# Mutating a minibinder against an ABM domain-containing protein

The target was an ABM domain-containing protein from Mycoplasmopsis synoviae.

Target sequence: MIFIKATLYKVASEKIKGFIDYLYVFVKKSQMQELNLSFEYAITKKDQEVVSVLLVQRWTNKQAYEAFVTKEEFKKEFFTLKSFAKETSLVFEVTTAK

Starting minibinder: QKSKYKKRLFKILSNTITTLSNYGSEDDLEEVAKALLSLLDELAEESGDDEDDKEEVRFIKRQIIRLLSKFFDIDEDGNVRLRSQ

Predicted starting complex, target first:
Amino acid sequence: MIFIKATLYKVASEKIKGFIDYLYVFVKKSQMQELNLSFEYAITKKDQEVVSVLLVQRWTNKQAYEAFVTKEEFKKEFFTLKSFAKETSLVFEVTTAK
Amino acid sequence: QKSKYKKRLFKILSNTITTLSNYGSEDDLEEVAKALLSLLDELAEESGDDEDDKEEVRFIKRQIIRLLSKFFDIDEDGNVRLRSQ
Repeated sequence: MIFIKATLYKVASEKIKGFIDYLYVFVKKSQMQELNLSFEYAITKKDQEVVSVLLVQRWTNKQAYEAFVTKEEFKKEFFTLKSFAKETSLVFEVTTAK
Repeated sequence: QKSKYKKRLFKILSNTITTLSNYGSEDDLEEVAKALLSLLDELAEESGDDEDDKEEVRFIKRQIIRLLSKFFDIDEDGNVRLRSQ
């Protein structure tokens, strides 16, 4: 039962380099987790004021995701990502039937 | 270049839909389809006066709708309903 979560970050253009540098490292750490299936991002818009970044993660199951985000190290890293952003919003999360 | 940002966006969204078509319920796919179409509408609005960027987002939305049309009836406004089968 695959868990999929999509989050949209809206980041001020002056902070985007720091955000992406941090996110890049966090992506690599997340992809090293045994039960992670994917952890990817796309810049959805890049203009003078705000840059939008979509993060989509897939996990073997929801419990694997929950174990990941409740570890203190990763909890702090998600908090740090959110602190870069002017706005963070959930696009969707779903656990598949299979 | 603007088009390369949109290529990666499309890849991620299409992979999401493929995963849900293979492993998700119809209700799961419908819920996510609505969320993705709403996201693409929001991104088009955020483009402001950049008509080329708006059209790129609208193009992605049309391609996503074509992919979703195998499973749903989607009207011109992006409203999603399950096909009667």

All structures and outcomes described here were predicted by computer, not measured.

## Tyr5 to Asp and Glu42 to Pro

In the starting binder, which served as the first reference, Tyr5 on helix 1 rested on target Ile43, and Glu42 on helix 2 formed a salt bridge with target Lys10. Mutating them to Asp and Pro was predicted to weaken binding.

Asp5 still touched Ile43 and Pro42 met target Lys45, but Lys10 lost its salt bridges to both binder positions 42 and 46. That loss, along with proline's tendency to distort helices, probably explained the result.

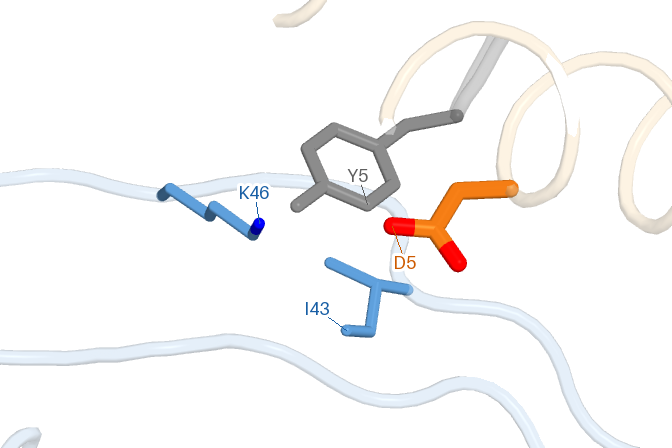
Tyr5 to Asp beside target Ile43 and Lys46, with the old side chain in gray, the new one in orange and target residues in blue. Dashes in these pictures mark polar contacts in a single prediction; a bond that most other predictions lack is treated as absent in the text.

## Thr16 to Val and Leu39 to Phe

Binder Thr16, on helix 1, lay against target Phe92, while Leu39, on helix 2, contacted target Leu8 and Leu54. This variant was predicted to strengthen binding and became the reference.

Val16 stayed on Phe92, and Phe39 kept leucine's partners while also reaching target Thr44 and Val91. Binder Asp28 gained a hydrogen bond to the backbone of target Ala97, though binder Glu42 lost its salt bridge. Fuller nonpolar coverage of the target's strands was a plausible cause, and either mutation may have contributed.

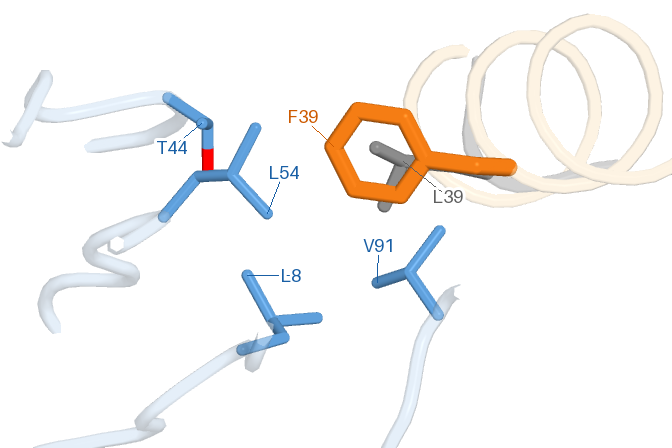
Leu39 to Phe with target Leu8, Thr44, Leu54 and Val91.

## Leu9 to Phe and Ala35 to Val

Leu9 on the binder's first helix touched target Thr44, and Ala35 on the second grazed target Val91 and Phe92. With both enlarged, the design was less likely to bind, by the model.

Phe9 added target Ala42 and Leu54, but Val35 gained nothing, and binder Lys6 and Asp28 lost their hydrogen bonds to the target backbone. The extra bulk may have shifted how the helices sat.

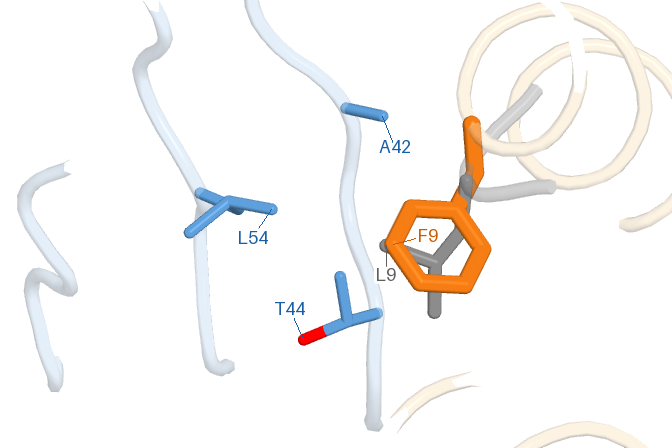
Leu9 to Phe near target Ala42, Thr44 and Leu54.

## Leu13 to Trp and Leu20 to Tyr

Two leucines on binder helix 1 became aromatic: Leu13, which skimmed target Leu54, and Leu20, which sat on target Ile4. The pair was predicted to destabilize the complex severely.

Trp13 reached target Ala6, Leu54, Val56 and Phe92, and Tyr20 spanned target Ile4, Val94 and Thr96. Meanwhile, binder Asp28 lost its hydrogen bond and binder Leu43 left target Lys45. These contacts hardly accounted for so large a drop, though the rings may have been too big for the space.

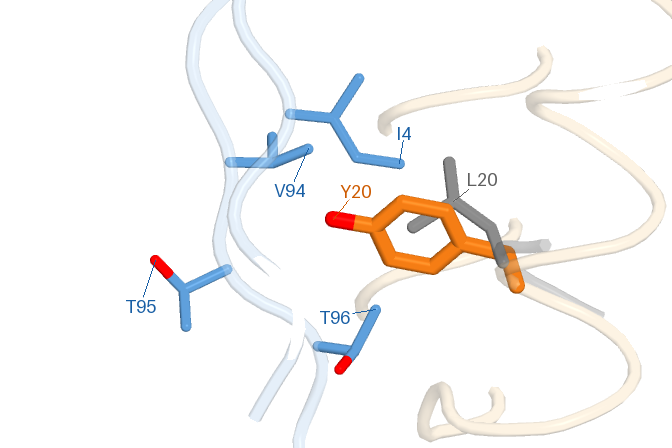
Leu20 to Tyr with target Ile4, Val94, Thr95 and Thr96.

## Tyr5 to Asp and Asp53 to Gln

In the reference, binder Tyr5 leaned on target Ile43 and Lys46, whereas Asp53, on helix 3, had no consistent partner. The model favored binding by this variant, so both mutations joined Val16 and Phe39 in a new reference.

Asp5 only brushed target Ala42 and Ile43, but Gln53 hydrogen-bonded to the backbone of target Thr44. Binder Tyr23 also gained a backbone hydrogen bond with target Ala97. Glutamine is longer than aspartate and can donate hydrogen bonds, which may have helped. Asp5 had also appeared in the weaker proline variant, so its own effect remained unresolved.

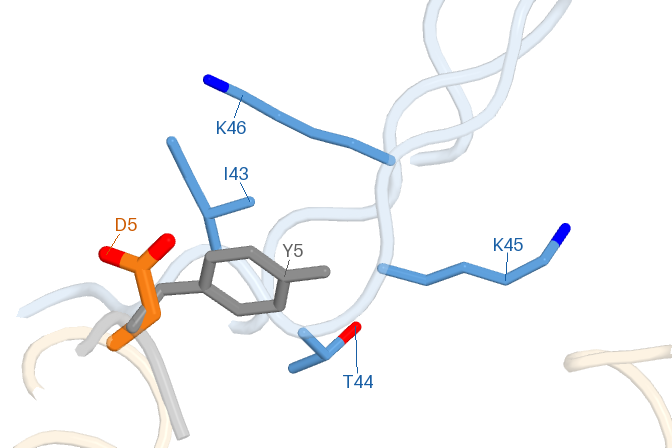
Tyr5 to Asp alongside target Ile43, Thr44, Lys45 and Lys46.

## Lys2 to Phe and Glu31 to Lys

Neither Lys2 on binder helix 1 nor Glu31 on helix 2 made lasting contact with the target. Changing them was predicted to be neutral, and the reference was retained.

Phe2 found no partner, and Lys31 just reached target Glu93. The opposite charges presumably met too loosely to matter.

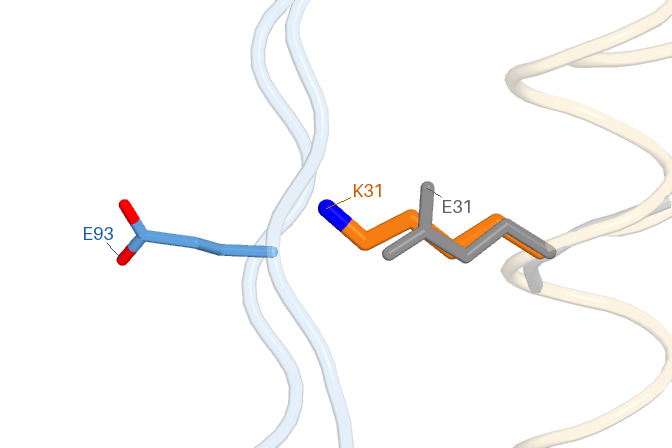
Glu31 to Lys near target Glu93.

## Lys2 to Phe and Asp28 to Glu

The same mutation at the unengaged Lys2 was paired with a longer acid in place of Asp28, a helix 2 residue resting on target Val94. Predicted binding stayed about the same.

Phe2 again stayed clear of the interface. Glu28 extended to target Thr96 and Ala97 and hydrogen-bonded to the Ala97 backbone. Those additions brought no evident benefit, perhaps because water competes well for polar groups near the end of the target chain.

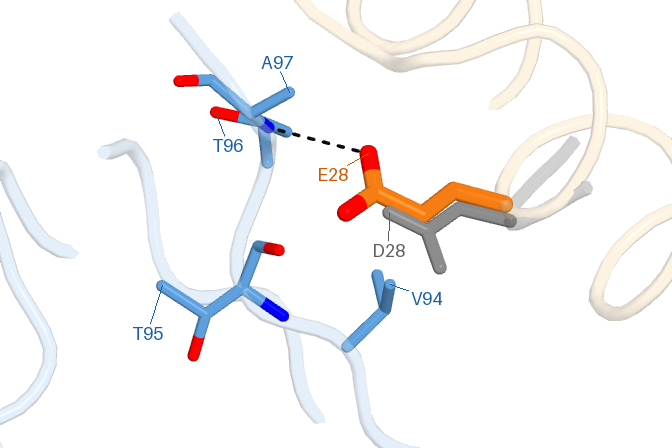
Asp28 to Glu with target Val94, Thr95, Thr96 and Ala97.

## Lys2 to Phe and Leu36 to Ile

Lys2 to Phe next accompanied a mutation of binder Leu36, which contacted target Phe92 from helix 2. By the model, this variant was about as likely to bind as the reference.

Ile36 held on to Phe92, binder Ala35 joined it there, and Phe2 remained without a partner. Either of these similarly sized nonpolar side chains appeared to suit position 36.

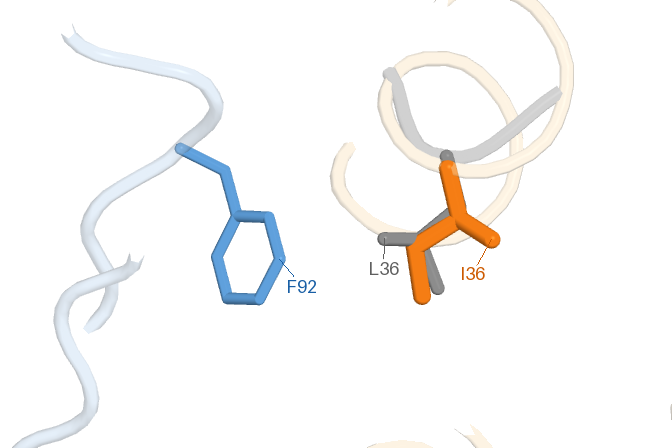
Leu36 to Ile beside target Phe92.

## Ser25 to Thr and Asp28 to Glu

Ser25, in the loop after binder helix 1, lightly touched target Ala97, and nearby Asp28 lay on target Val94. Mutating both left the predicted stability of the complex essentially unchanged.

Thr25 behaved much like serine. Glu28 added target Thr96 and again bonded to the Ala97 backbone, while binder Tyr23 lost its own bond to Ala97 and its packing against target Lys98. Gains and losses may have canceled.

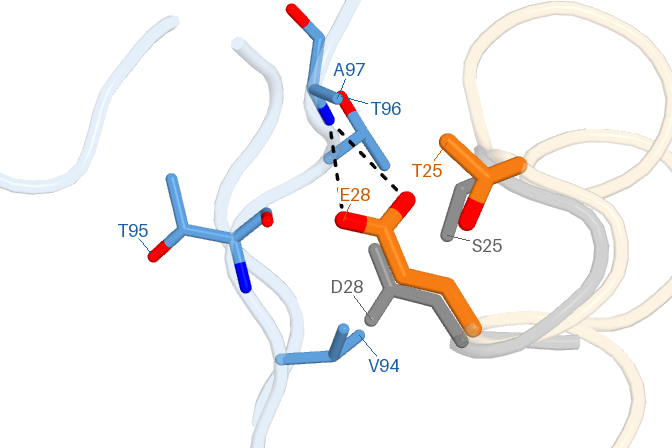
Asp28 to Glu and Ser25 to Thr with target Val94, Thr95, Thr96 and Ala97.

## Arg8 to Lys and Val57 to Leu

Arg8 on binder helix 1 hydrogen-bonded to the backbone of target Tyr41 and touched target Ala42. Val57 on helix 3 had no regular contact. These conservative mutations had a neutral predicted effect and were not kept.

Lys8 reproduced both of arginine's interactions, probably explaining the tolerance, and Leu57 grazed target Thr44. Binder Phe39 lost contact with Thr44, and binder Gln53 moved its hydrogen bond to the backbone of target Lys46.

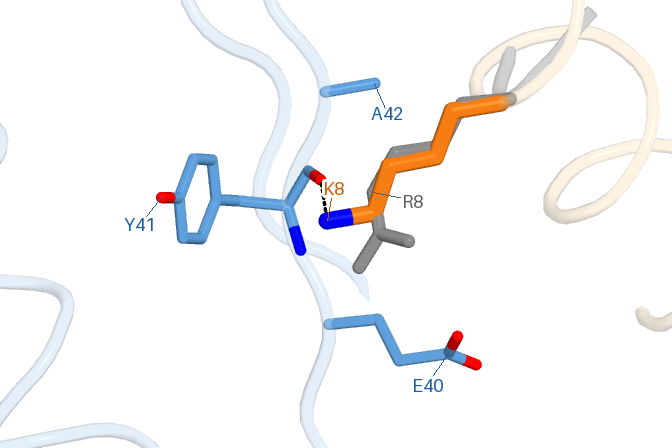
Arg8 to Lys near target Glu40, Tyr41 and Ala42.

## Asp5 to Asn and Phe39 to Met

Binder Asp5 made only glancing contact with target Ala42 and Ile43, while Phe39 covered target Leu8, Thr44, Leu54 and Val91. Replacing them was predicted to be deleterious.

Asn5 gained a hydrogen bond to the Ile43 backbone. However, Met39 did not reach Thr44, binder Lys6 and Leu43 also lost their interactions with it, and binder Tyr23 lost its bond to target Ala97. Flexible methionine may have supported the interface less well than a broad ring.

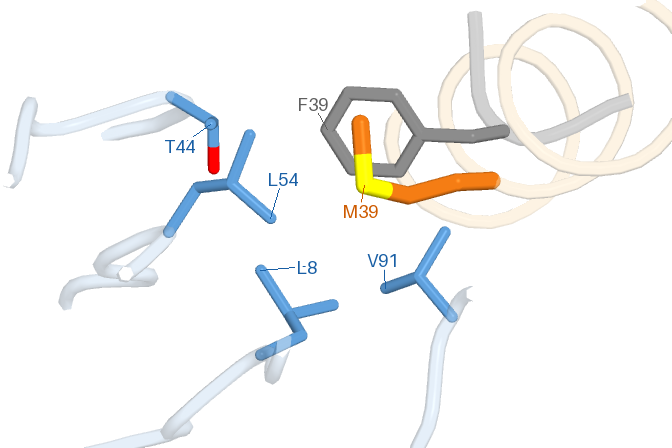
Phe39 to Met with target Leu8, Thr44, Leu54 and Val91.

## Val16 to Ala and Asp28 to Phe

This variant shortened binder Val16, which met target Phe92, and put a ring in place of Asp28, which met target Val94. Binding was predicted to weaken sharply.

Ala16 scarcely reached target Ile4 and Phe92, and Phe28 found nothing beyond Val94. Binder Phe39 and Gln53 both lost their hold on target Thr44. A gap over Phe92 was one likely cost, although the new ring could also have been harmful.

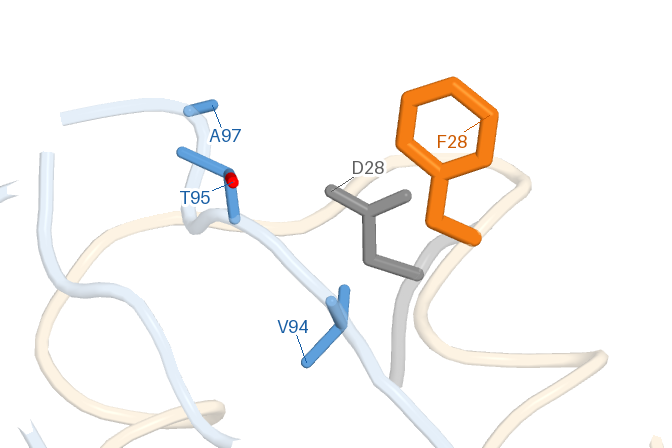
Asp28 to Phe beside target Val94, Thr95 and Ala97.

## Leu9 to Glu and Leu13 to Asp

Acids replaced binder Leu9, which rested on target Thr44, and Leu13, one helical turn along and just in reach of target Leu54. The result was far less likely to bind, by the model.

No reliable bound arrangement emerged, so new contacts could not be assigned. Burying negative charges against a largely nonpolar surface is costly, and losing the leucines may also have undermined the binder's fold.

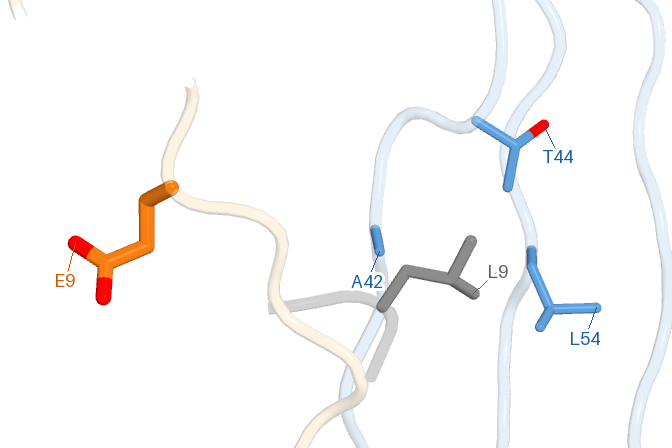
Leu9 to Glu, with the variant laid onto the reference's pose, near target Ala42, Thr44 and Leu54.

## Leu9 to Ser and Thr19 to Phe

Binder Leu9, the neighbor of target Thr44, was mutated together with Thr19, a helix 1 residue that touched target Ile2 and Ile4 and hydrogen-bonded to target Arg58. The combination was predicted to be strongly deleterious.

Ser9 bonded to the backbone of target Ile43. Phe19 kept both isoleucines but lost the Arg58 bond, and binder Tyr23 lost interactions with target Ile2, Thr96 and Ala97. The ring may have displaced Tyr23 while serine left position 9 underfilled, outweighing a new salt bridge between binder Glu46 and target Lys45.

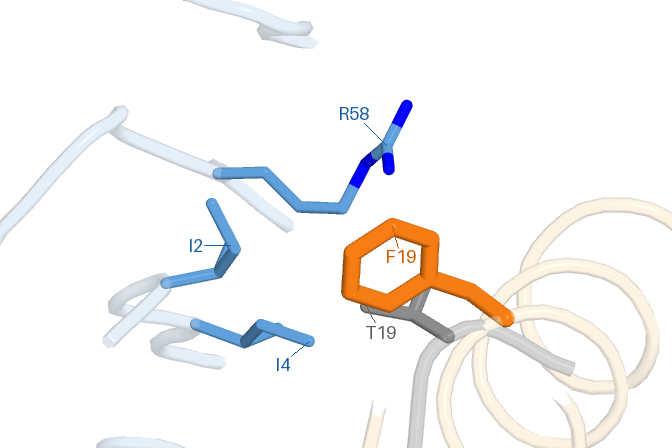
Thr19 to Phe with target Ile2, Ile4 and Arg58.

## Ile12 to Gln and Phe39 to Leu

Ile12 on binder helix 1 lay across target Glu40, Tyr41 and Val56. It became glutamine, while Phe39, over target Leu8, Thr44, Leu54 and Val91, reverted to leucine. The model predicted a much less stable complex.

Gln12 kept its neighbors and added a hydrogen bond to the Glu40 backbone, but Leu39 retained only Leu54 and Val91. The new bond apparently could not pay for a polar group beside Val56 combined with reduced coverage at position 39.

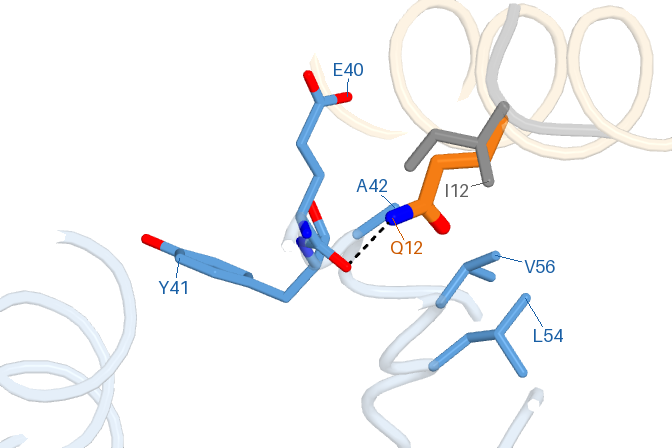
Ile12 to Gln among target Glu40, Tyr41, Ala42, Leu54 and Val56.

## Leu20 to Val and Gly24 to Asn

Binder Leu20 bridged target Ile4 and Val94, and the loop residue Gly24 skimmed target Thr96 and Ala97. These mutations were predicted to weaken binding.

Asn24 settled against Thr96 and bonded to the Ala97 backbone, but the shorter Val20 hardly reached its partners, and binder Asp28 came away from Val94. The lost nonpolar packing probably counted for more than the added bond, and the loop may also have missed glycine's flexibility.

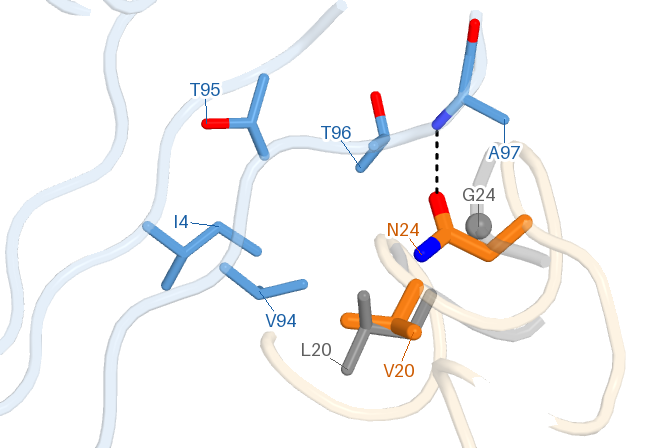
Gly24 to Asn and Leu20 to Val with target Ile4, Val94, Thr95, Thr96 and Ala97.

## Val16 to Ala and Leu43 to Tyr

Binder Val16 sat on target Phe92, and Leu43, on helix 2, contacted target Thr44 and Lys45. With Ala and Tyr in their places, the complex was predicted to be less stable.

Tyr43 kept both partners and bonded to the Thr44 backbone, while binder Lys6 and Gln53 lost their bonds there. Ala16 again made only faint contact with Phe92. Both variants carrying it fared poorly, suggesting that alanine was too small, though it was never tried alone.

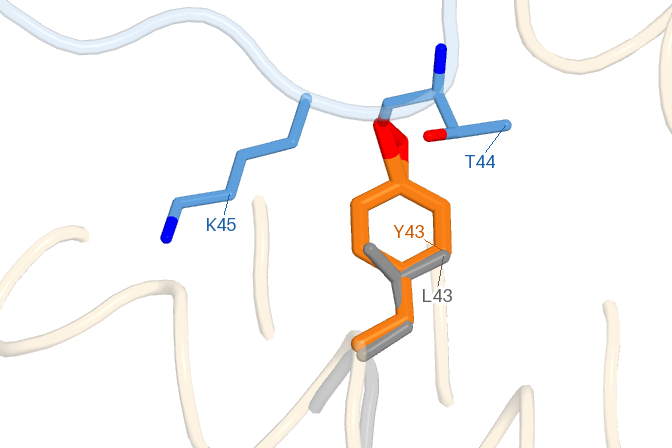
Leu43 to Tyr beside target Thr44 and Lys45.

## The final design and what the target wants

The best design overall carried Tyr5 to Asp, Thr16 to Val, Leu39 to Phe and Asp53 to Gln, and was predicted to bind more strongly than the starting minibinder.

Final sequence: QKSKDKKRLFKILSNVITTLSNYGSEDDLEEVAKALLSFLDELAEESGDDEDQKEEVRFIKRQIIRLLSKFFDIDEDGNVRLRSQ

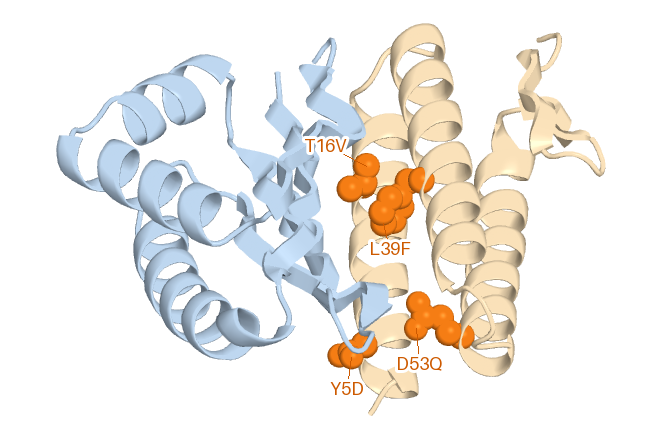
The final complex, with the target in pale blue, the binder in pale orange and side chains that differ from the start as orange spheres.

The predictions favored two helices laying well-fitted nonpolar side chains across the target's strands. Binder Val16, Val32 and Leu36 gathered around target Phe92, with isoleucine tolerated at 36. Binder Leu9 met target Thr44, Ile12 covered target Val56, and Leu20 spanned target Ile4 and Val94. At binder position 39, over target Leu8, Leu54 and Val91, designs with phenylalanine fared better than those with leucine or methionine.

Around this core, the favored designs kept polar anchors. Binder Thr19 bonded to target Arg58, Tyr23 paired its backbone with target Ala97 and Lys98, and Glu46 formed a salt bridge with target Lys10. Arginine or lysine at binder position 8 reached the backbone of target Tyr41, while binder Lys6 and Gln53 reached that of target Thr44.

Because mutations came in pairs, preferences at single positions remained inferences. Still, the predictions argued against aromatic rings at binder positions 9, 13, 19, 20 and 28, polar or charged replacements at 9, 12 and 13, smaller side chains at 16 and 20, and proline within helix 2. Extra contacts at the edges often changed little, and the model favored preserving the nonpolar fit over trading it for another hydrogen bond.